Side-chain replacements in a minibinder against phycocyanin operon protein Z

The target is the uncharacterized phycocyanin operon protein Z of Pseudanabaena tenuis, possibly a single domain of it. Its binding site is mostly helical, with a nonpolar patch flanked by polar and charged residues. The 91-residue minibinder meets it mainly through helices 3 and 4.

Target sequence: MSIETFFQQLKHPNPNVRNQGMWGIADNYDAEVINRLMALLDEEDTTYRRAAVKTLGAIGHASVTPLVAALLNSDNMTVRSSAAKALAQVVICHPDEPLSEEGVQGLKAALQDPNPVVNIASVMAMGEIGAPVVHLLIEALQTTENPALAVSLVNAIASTGDSRGIDVLQAIINDEAADSYVRETATSAISRLEMVAGFKRN

Starting binder: GRKTVAEREELLDELSKMTVKELVAEFEAKAKRVTELLHSKKEADKEEKKTLIRQLNIIVEFAVKDRDDLPDKDLDEMANTFFELAERANQ

In silico complex, binder last:
């Protein structure tokens, strides 16, 4: 099949056909294909845009540099949030290959993005990365003054399943000066983290 | 603990069955209720407000991760509303 056929498959209503196109591109890409996928990060057709995001993830680490550039420098919030999601897809599609330091630092910087969707997408992407970045999530949680971001960071720490999150979540739970719903979120999150890590609480 | 984990999973299961219109309406109803409760001194209302804020967060994260069929404008408005209400409820 040609590259053009694979791109047509990304628009197909059947997700199995979209996946065929995605892996067809991931097995047959060059720099021009990556550029073409990057141009789809603001595509109005959300099915086509999501398929492009997943395809950049399936390509893997060759996508990271242009994705970080889009995440940090695009004036378009849809491009920035799509780039954060695509960096998560790199991790999902390539679980045995750690995300580069460039990718990790890009997501960390995006926590300062003025757009809440980009913030949440970036925090969730770091939660998907897991243990290698849990210390960055903890640092962000301890320094943020934004309670909505704090809630998302608490949830991301739980998603890592890494036991280093237990102490910071417990400290929040026990801090009567902390925001009450952040404390309640931390209570739920520590239970989820402990269940994943195999620990029990009564 | 385990009860709150089960409550989160139940909400996510409910959200997964909603159309885009139903999801937006669910968010808006909860956000409106939080706004009504912002200044209440009743302990039951304070507790309801905390639960609703947590549920709004769950809805926004679900929408960001799993609802690419949601128009970008709706997602942006939901996320900004959640951030605003979380800040105001803190006061």
């Amino acid at each position: 099949m040609s590259i053009e056929t694979f791109f047509q498959q990304l628009k197909h209503p059947n997700p199995n056909v979209r996946n065929q196109g995605m892996w067809g591109i991931a097995d047959n890409y060059d720099a021009e294909v990556i550029n073409r996928l990057m141009a789809l990060l603001d595509e109005e057709d959300t099915t086509y845009r999501r398929a492009a995001v997943k395809t950049l993830g399936a390509i893997g680490h060759a996508s990271v540099t242009p994705l970080v550039a889009a995440l940090l420098n695009s004036d378009n919030m849809t491009v920035r949030s799509s780039a954060a999601k695509a960096l998560a897809q790199v991790v999902i599609c390539h679980p045995d290959e750690p995300l580069s330091e460039e990718g990790v630092q890009g997501l960390k910087a995006a926590l300062q993005d003025p757009n809440p969707v980009v913030n949440i997408a970036s925090v969730m992407a770091m939660g998907e990365i897991g243990a290698p970045v849990v210390h960055l999530l903890i640092e962000a949680l301890q320094t943020t003054e934004n309670p909505a971001l704090a809630v998302s960071l608490v949830n991301a720490i739980a998603s890592t399943g890494d036991s280093r999150g237990i102490d910071v979540l417990q400290a929040i739970i026990n801090d009567e000066a902390a925001d009450s719903y952040v404390r309640e979120t931390a209570t739920s999150a520590i239970s989820r983290l402990e269940m994943v890590a195999g620990f029990k609480r009564n | 603990g385990r009860k709150t984990v089960a409550e989160r999973e139940e909400l996510l299961d409910e959200l997964s069955k909603m159309t885009v219109k139903e999801l937006v309406a669910e968010f808006e109803a909860k956000a409106k209720r939080v706004t009504e409760l912002l200044h209440s001194k009743k302990e039951a209302d304070k507790e309801e407000k905390k639960t609703l804020i947590r549920q709004l967060n769950i809805i926004v994260e679900f929408a960001v991760k799993d609802r690419d069929d949601l128009p970008d404008k709706d997602l942006d408005e939901m996320a900004n509303t959640f951030f605003e209400l979380a800040e105001r409820a803190n006061q």

All structures and binding effects here are model predictions, not experimental findings. Each variant is made from and compared with the parent, the best design up to that point.

1. F83V replaces a helix 4 phenylalanine that rests against target Pro116, Ile120, Asn146 and Ala148. Computationally, this variant binds far less well than the parent. Valine reaches only Pro116 and Ala148, which suggests that in this pose the ring is needed to span the patch.

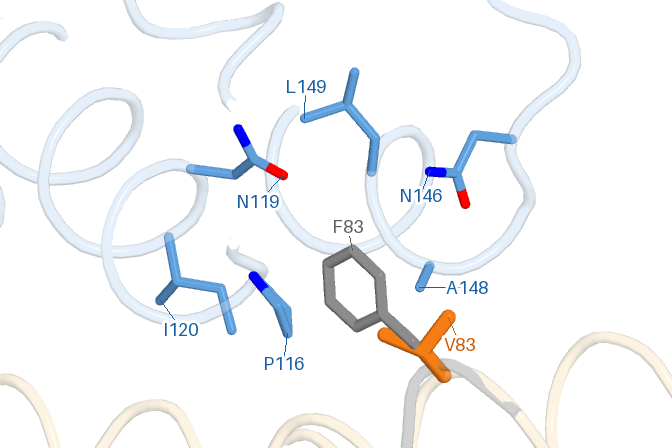
F83V, with the old side chain gray, the new one orange, and target residues including Pro116, Ile120, Asn146 and Ala148 blue. Each close-up shows one of several predicted models, with close polar atoms joined by dashes; the text counts only contacts that most of the models share.

2. T4H/E47K changes Thr4 in helix 1, which grazes target Ser188, and Glu47 in helix 3, which lies near the like-charged target Glu184. The predicted effect on binding is neutral, and the parent stays. His4 hydrogen-bonds to Glu184, while Lys47 finds no lasting partner. Losses elsewhere, including the salt bridge from binder Asp68 to target Arg50, may offset any gain.

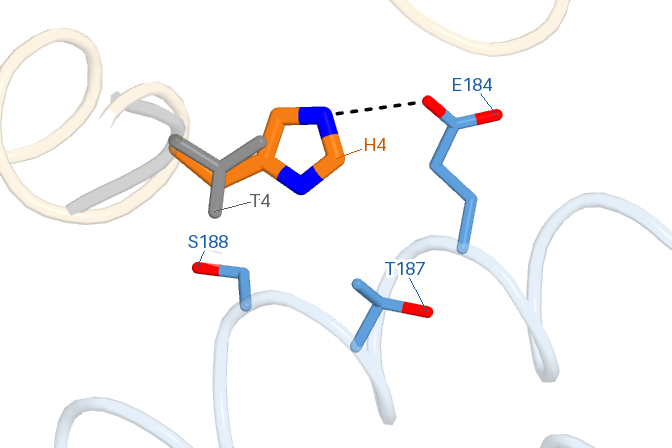
T4H beside target Glu184, Thr187 and Ser188.

3. N57H/N80Y alters Asn57 in helix 3, which touches target Val151 and hydrogen-bonds to Asn155, and Asn80 in helix 4, which lies on target Pro116. Modelled binding deteriorates versus the parent. His57 bonds to target Ser152 instead, and Tyr80 to the backbone of target Pro114, while helix 1 loses packing. New hydrogen bonds apparently need not repay what is displaced.

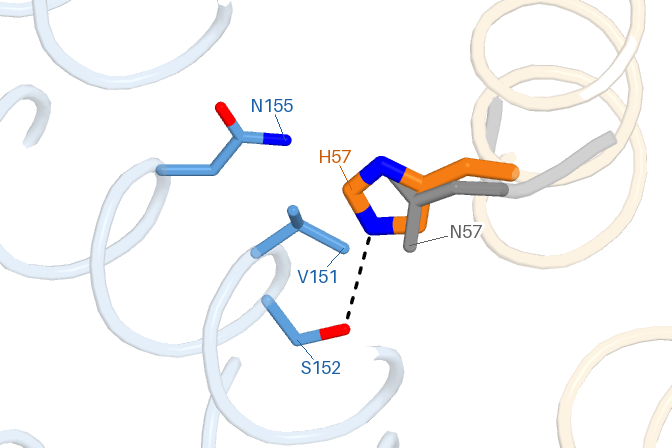
N57H with target Val151, Ser152 and Asn155.

4. R2Q/V64Q replaces Arg2, at the fringe near target Ser191, and Val64 in helix 3, which nestles against target Ile120, Ala121 and Met124. Predicted binding is sharply down. Gln2 remains peripheral; Gln64 bonds to the backbone of target Val117 but leaves Met124, and binder Glu61 loses its hydrogen bonds. A polar amide probably suits this patch poorly, though it is not tested alone.

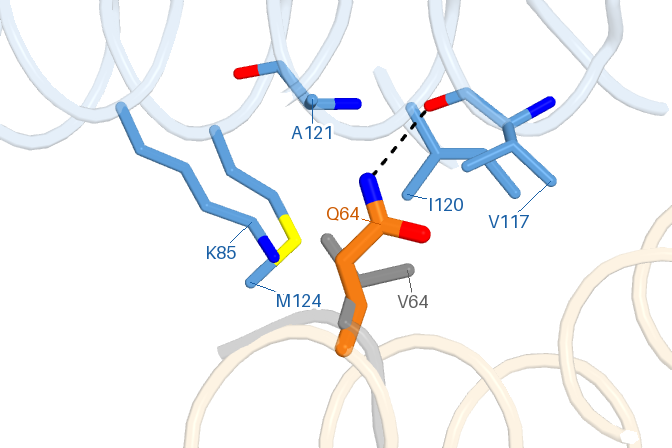
V64Q among target Lys85, Val117, Ile120, Ala121 and Met124.

5. R8E/V60W/F83V changes Arg8, close to the like-charged target Arg192, Val60, which skims target Ile120, and Phe83 on its nonpolar patch. The computed verdict is steady binding, so the parent stays. Glu8 forms a salt bridge with Arg192, Trp60 covers Ile120, Val83 keeps only target Pro116, and the pose shifts. Since F83V alone is very costly, its companions seem to compensate.

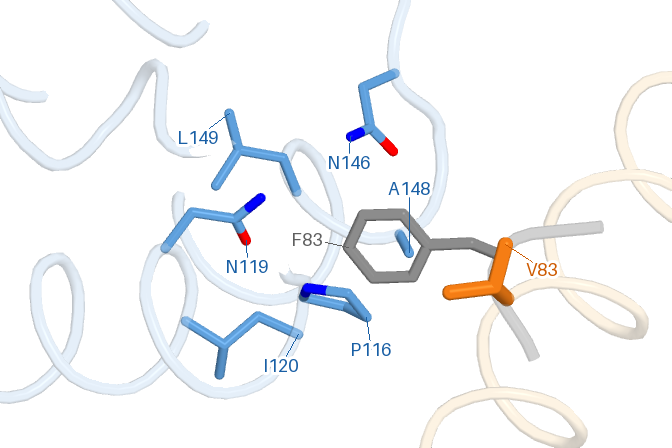
F83V near target Pro116, Ile120, Asn146 and Ala148.

6. N90K replaces an asparagine in the binder's terminal loop that leans on target Asp179. Computationally, the variant binds slightly better and becomes the parent. Lys90 keeps that contact, adds target Pro147 and hydrogen-bonds to the backbone of Glu145. Its longer reach plausibly explains the small gain.

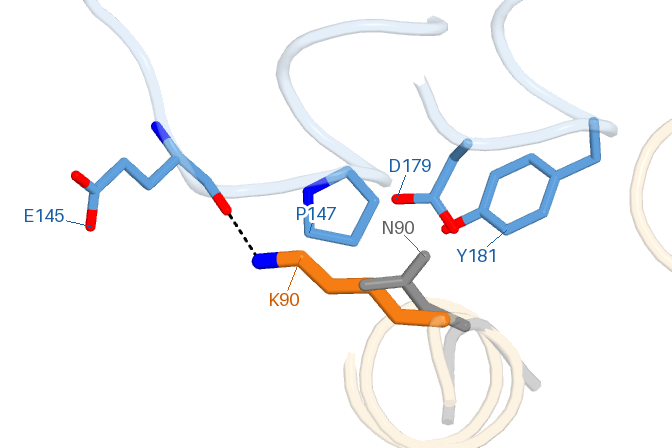
N90K with target Glu145, Pro147, Asp179 and Tyr181.

7. R8Q/D69Y/A79T alters Arg8 beside target Arg192, loop residue Asp69, which brushes target Arg50, and Ala79 in helix 4, against target Pro116. The predicted effect is strongly detrimental. Gln8 hydrogen-bonds to Arg192, Tyr69 stays marginal, and Thr79 adds target Val117, but binder Asp72 loses its salt bridge to target Arg49. Crowding at position 79 is one possible cause.

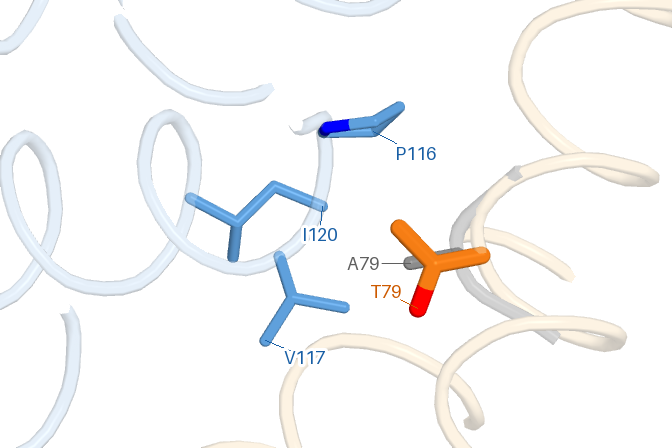
A79T facing target Pro116, Val117 and Ile120.

8. E61Q/L70Q/A79I changes Glu61 in helix 3, which touches target Met124 and hydrogen-bonds to Asn155, Leu70, just within reach of target Arg50, and Ala79 on target Pro116. Modelled binding deteriorates severely. The binder cannot be placed reliably, so no contacts explain the result. Bulk at position 79 is again a suspect, as is the lost charge at 61.

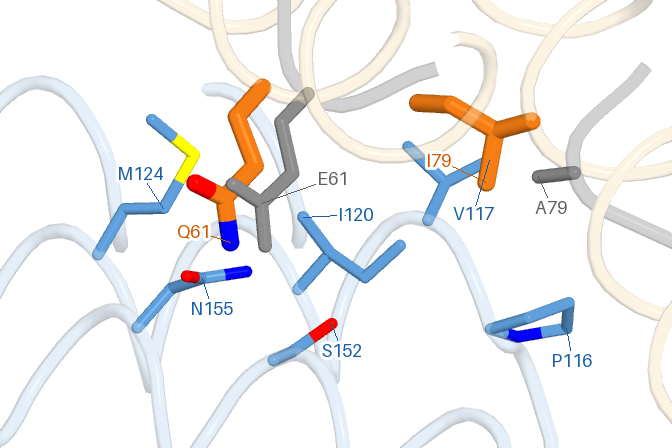
E61Q and A79I with target Pro116, Val117, Met124 and Asn155.

9. V64E/A79L/F83A replaces Val64, Ala79 and Phe83, which together cover the target's nonpolar surface around Pro116, Ile120 and Met124. Predicted binding is far down. Glu64 forms a salt bridge with target Lys85 but leaves Ile120 and Ala121, Leu79 moves onto target Val117 and Ile120, and Ala83 retains only Pro116. An ion pair seems a poor trade for the original fit.

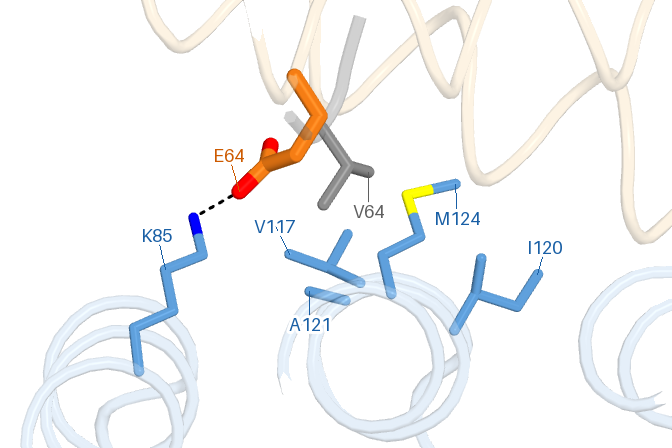
V64E among target Lys85, Ile120, Ala121 and Met124.

10. F82H exchanges a helix 4 ring that touches target Ala148. The computed verdict is no real change, and the parent is kept. His82 holds Ala148 and adds target Tyr181, while other contacts come and go. This position appears to tolerate a more polar ring.

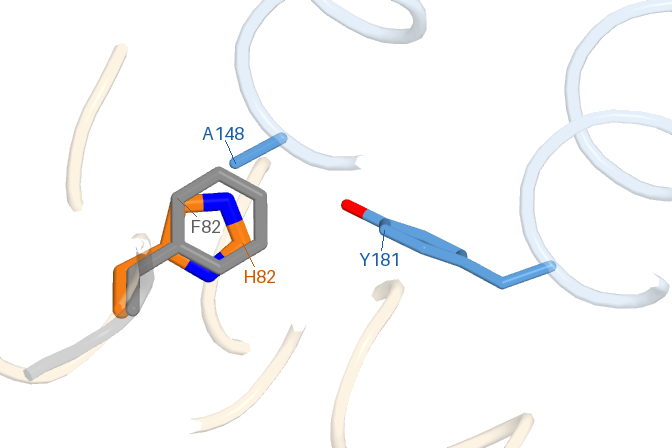
F82H beside target Ala148 and Tyr181.

11. K3I/Q91N alters residues at opposite ends of the binder, neither in lasting contact with the target. Computationally, the variant binds comparably to the parent, which stays. Ile3 remains unengaged, and the Asn91 backbone hydrogen-bonds to target Asp179. Such a bond at a chain end may add little, since water competes for it.

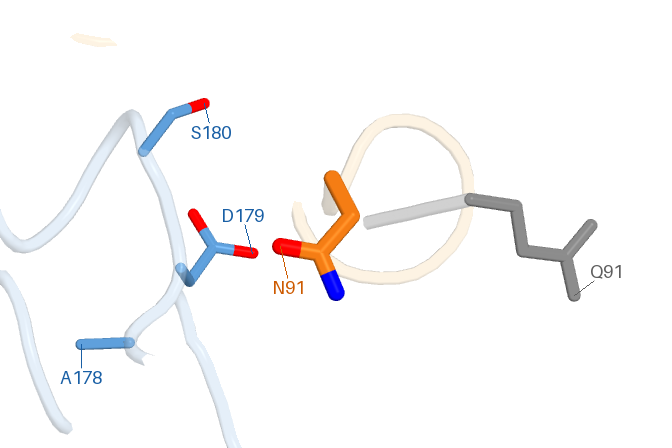
Q91N near target Ala178, Asp179 and Ser180, with the old binder laid onto the new pose.

12. L75F/A86F enlarges two helix 4 residues: Leu75, against target Val117, and Ala86, against target Pro147 and Ala148. The predicted effect is severely detrimental. No trustworthy arrangement of the complex emerges. One or both rings may be too large for the space under the helix.

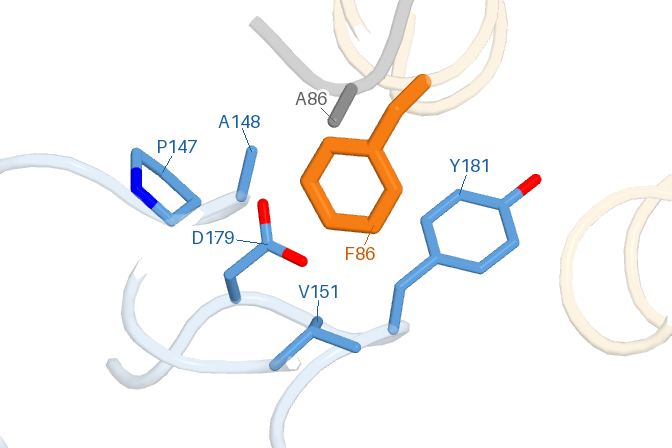
A86F with target Pro147, Ala148, Val151 and Tyr181.

13. I53V/D72S/N80F changes Ile53 on target Tyr181, Asn80 on target Pro116, and Asp72 in helix 4, which pairs with target Arg49 and Arg50 and hydrogen-bonds to Thr78. Modelled binding deteriorates versus the parent. Val53 and Phe80 keep their partners, whereas Ser72 hardly reaches the target. The lost salt bridges are a likely, though unisolated, cause.

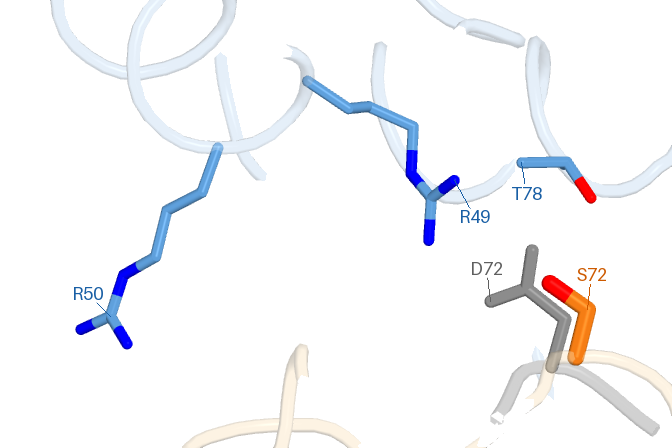
D72S facing target Arg49, Arg50 and Thr78.

14. F83L puts leucine in place of the ring spanning target Pro116, Ile120, Asn146 and Ala148. Predicted binding is steeply down. The model finds no dependable placement for the binder. Nonpolar character alone seems insufficient here, and the ring's size and flat shape probably matter.

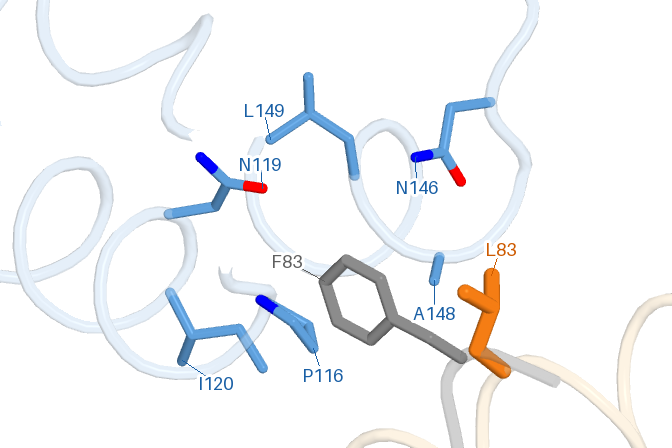
F83L near target Pro116, Ile120, Asn146 and Ala148.

15. V64I/Q91N changes Val64, against target Ile120, Ala121 and Met124, and the unengaged Gln91. The computed verdict is improved binding, and this variant becomes the parent. Ile64 keeps those contacts and adds target Val117, while Asn91 hydrogen-bonds to target Ala178 and Asp179. Since Q91N brings no gain alongside K3I, fuller nonpolar packing at 64 is the likelier explanation, although V64I is not tested alone.

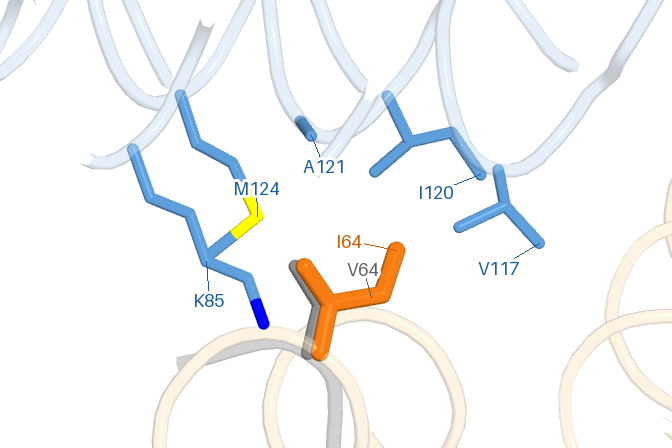
V64I among target Val117, Ile120, Ala121 and Met124.

16. K50I/I53L/D76N replaces Lys50 in helix 3, which touches target Ser180 and Tyr181 and pairs with Glu184; Ile53, also on Tyr181; and Asp76, which touches target Met77 and hydrogen-bonds to Asn115. Computationally, the variant binds better and becomes the parent. Ile50 lies against Ser180, Tyr181 and Glu184, Leu53 adds a backbone hydrogen bond to Tyr181, and Asn76 keeps Asn115. Binder Arg54 and Phe82 also close in on Tyr181, so packing around that ring may outweigh the lost salt bridges to Glu184.

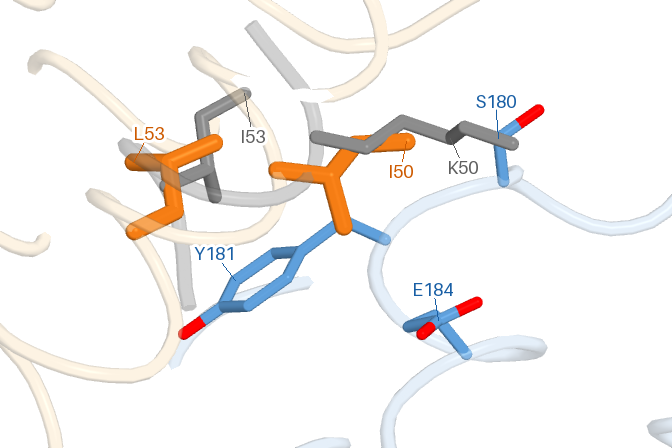
K50I and I53L with target Ser180, Tyr181 and Glu184.

17. L53A/E87K alters Leu53 on target Tyr181 and Glu87 in helix 4, which only grazes target Glu145 and Pro147. The predicted effect is neutral, and the parent stays. Ala53 preserves both packing and the backbone bond with Tyr181, while Lys87 remains marginal. A large side chain at 53 appears dispensable in this setting.

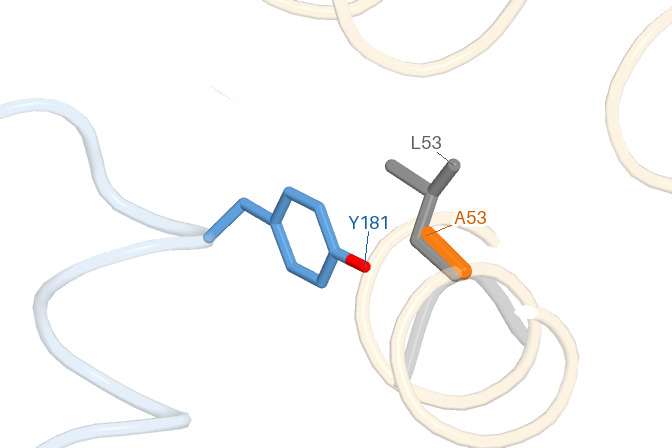
L53A beside target Tyr181.

The best design overall is variant 16, which carries K50I/I53L/V64I/D76N/N90K/Q91N. It is predicted to bind far better than the starting binder, with a confidently modelled interface.

Final binder: GRKTVAEREELLDELSKMTVKELVAEFEAKAKRVTELLHSKKEADKEEKITLLRQLNIIVEFAIKDRDDLPDKDLNEMANTFFELAERAKN

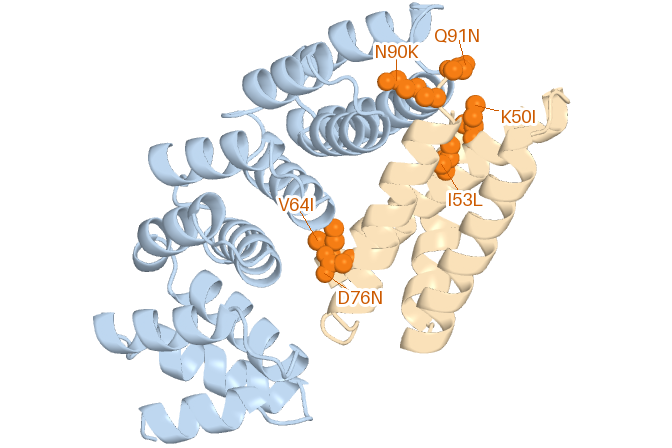
The final complex, with the target pale blue, the binder pale orange, and side chains that differ from the start as orange spheres.

Against this target, the predictions favor a close nonpolar fit over Pro116, Val117, Ile120, Met124 and Ala148. On the binder, that means phenylalanine at 83 and isoleucine at 64, with Leu75 and the small Ala79 and Ala86 retained. They also favor nonpolar packing around target Tyr181 from binder positions 50 and 53, with a ring at 82; positions 53 and 82 allow some latitude.

Around this core, the favored design keeps binder Asn57 and Glu61 for hydrogen bonds to target Asn155, binder Asp72 opposite target Arg49, and a lysine at 90 reaching the target's Glu145 loop. The predictions discourage shrinking Phe83 without compensation. They also disfavor variants that put a polar side chain at 64, add bulk at 75, 79 or 86, or remove the acid at 61 or 72, although these warnings rest on combined replacements.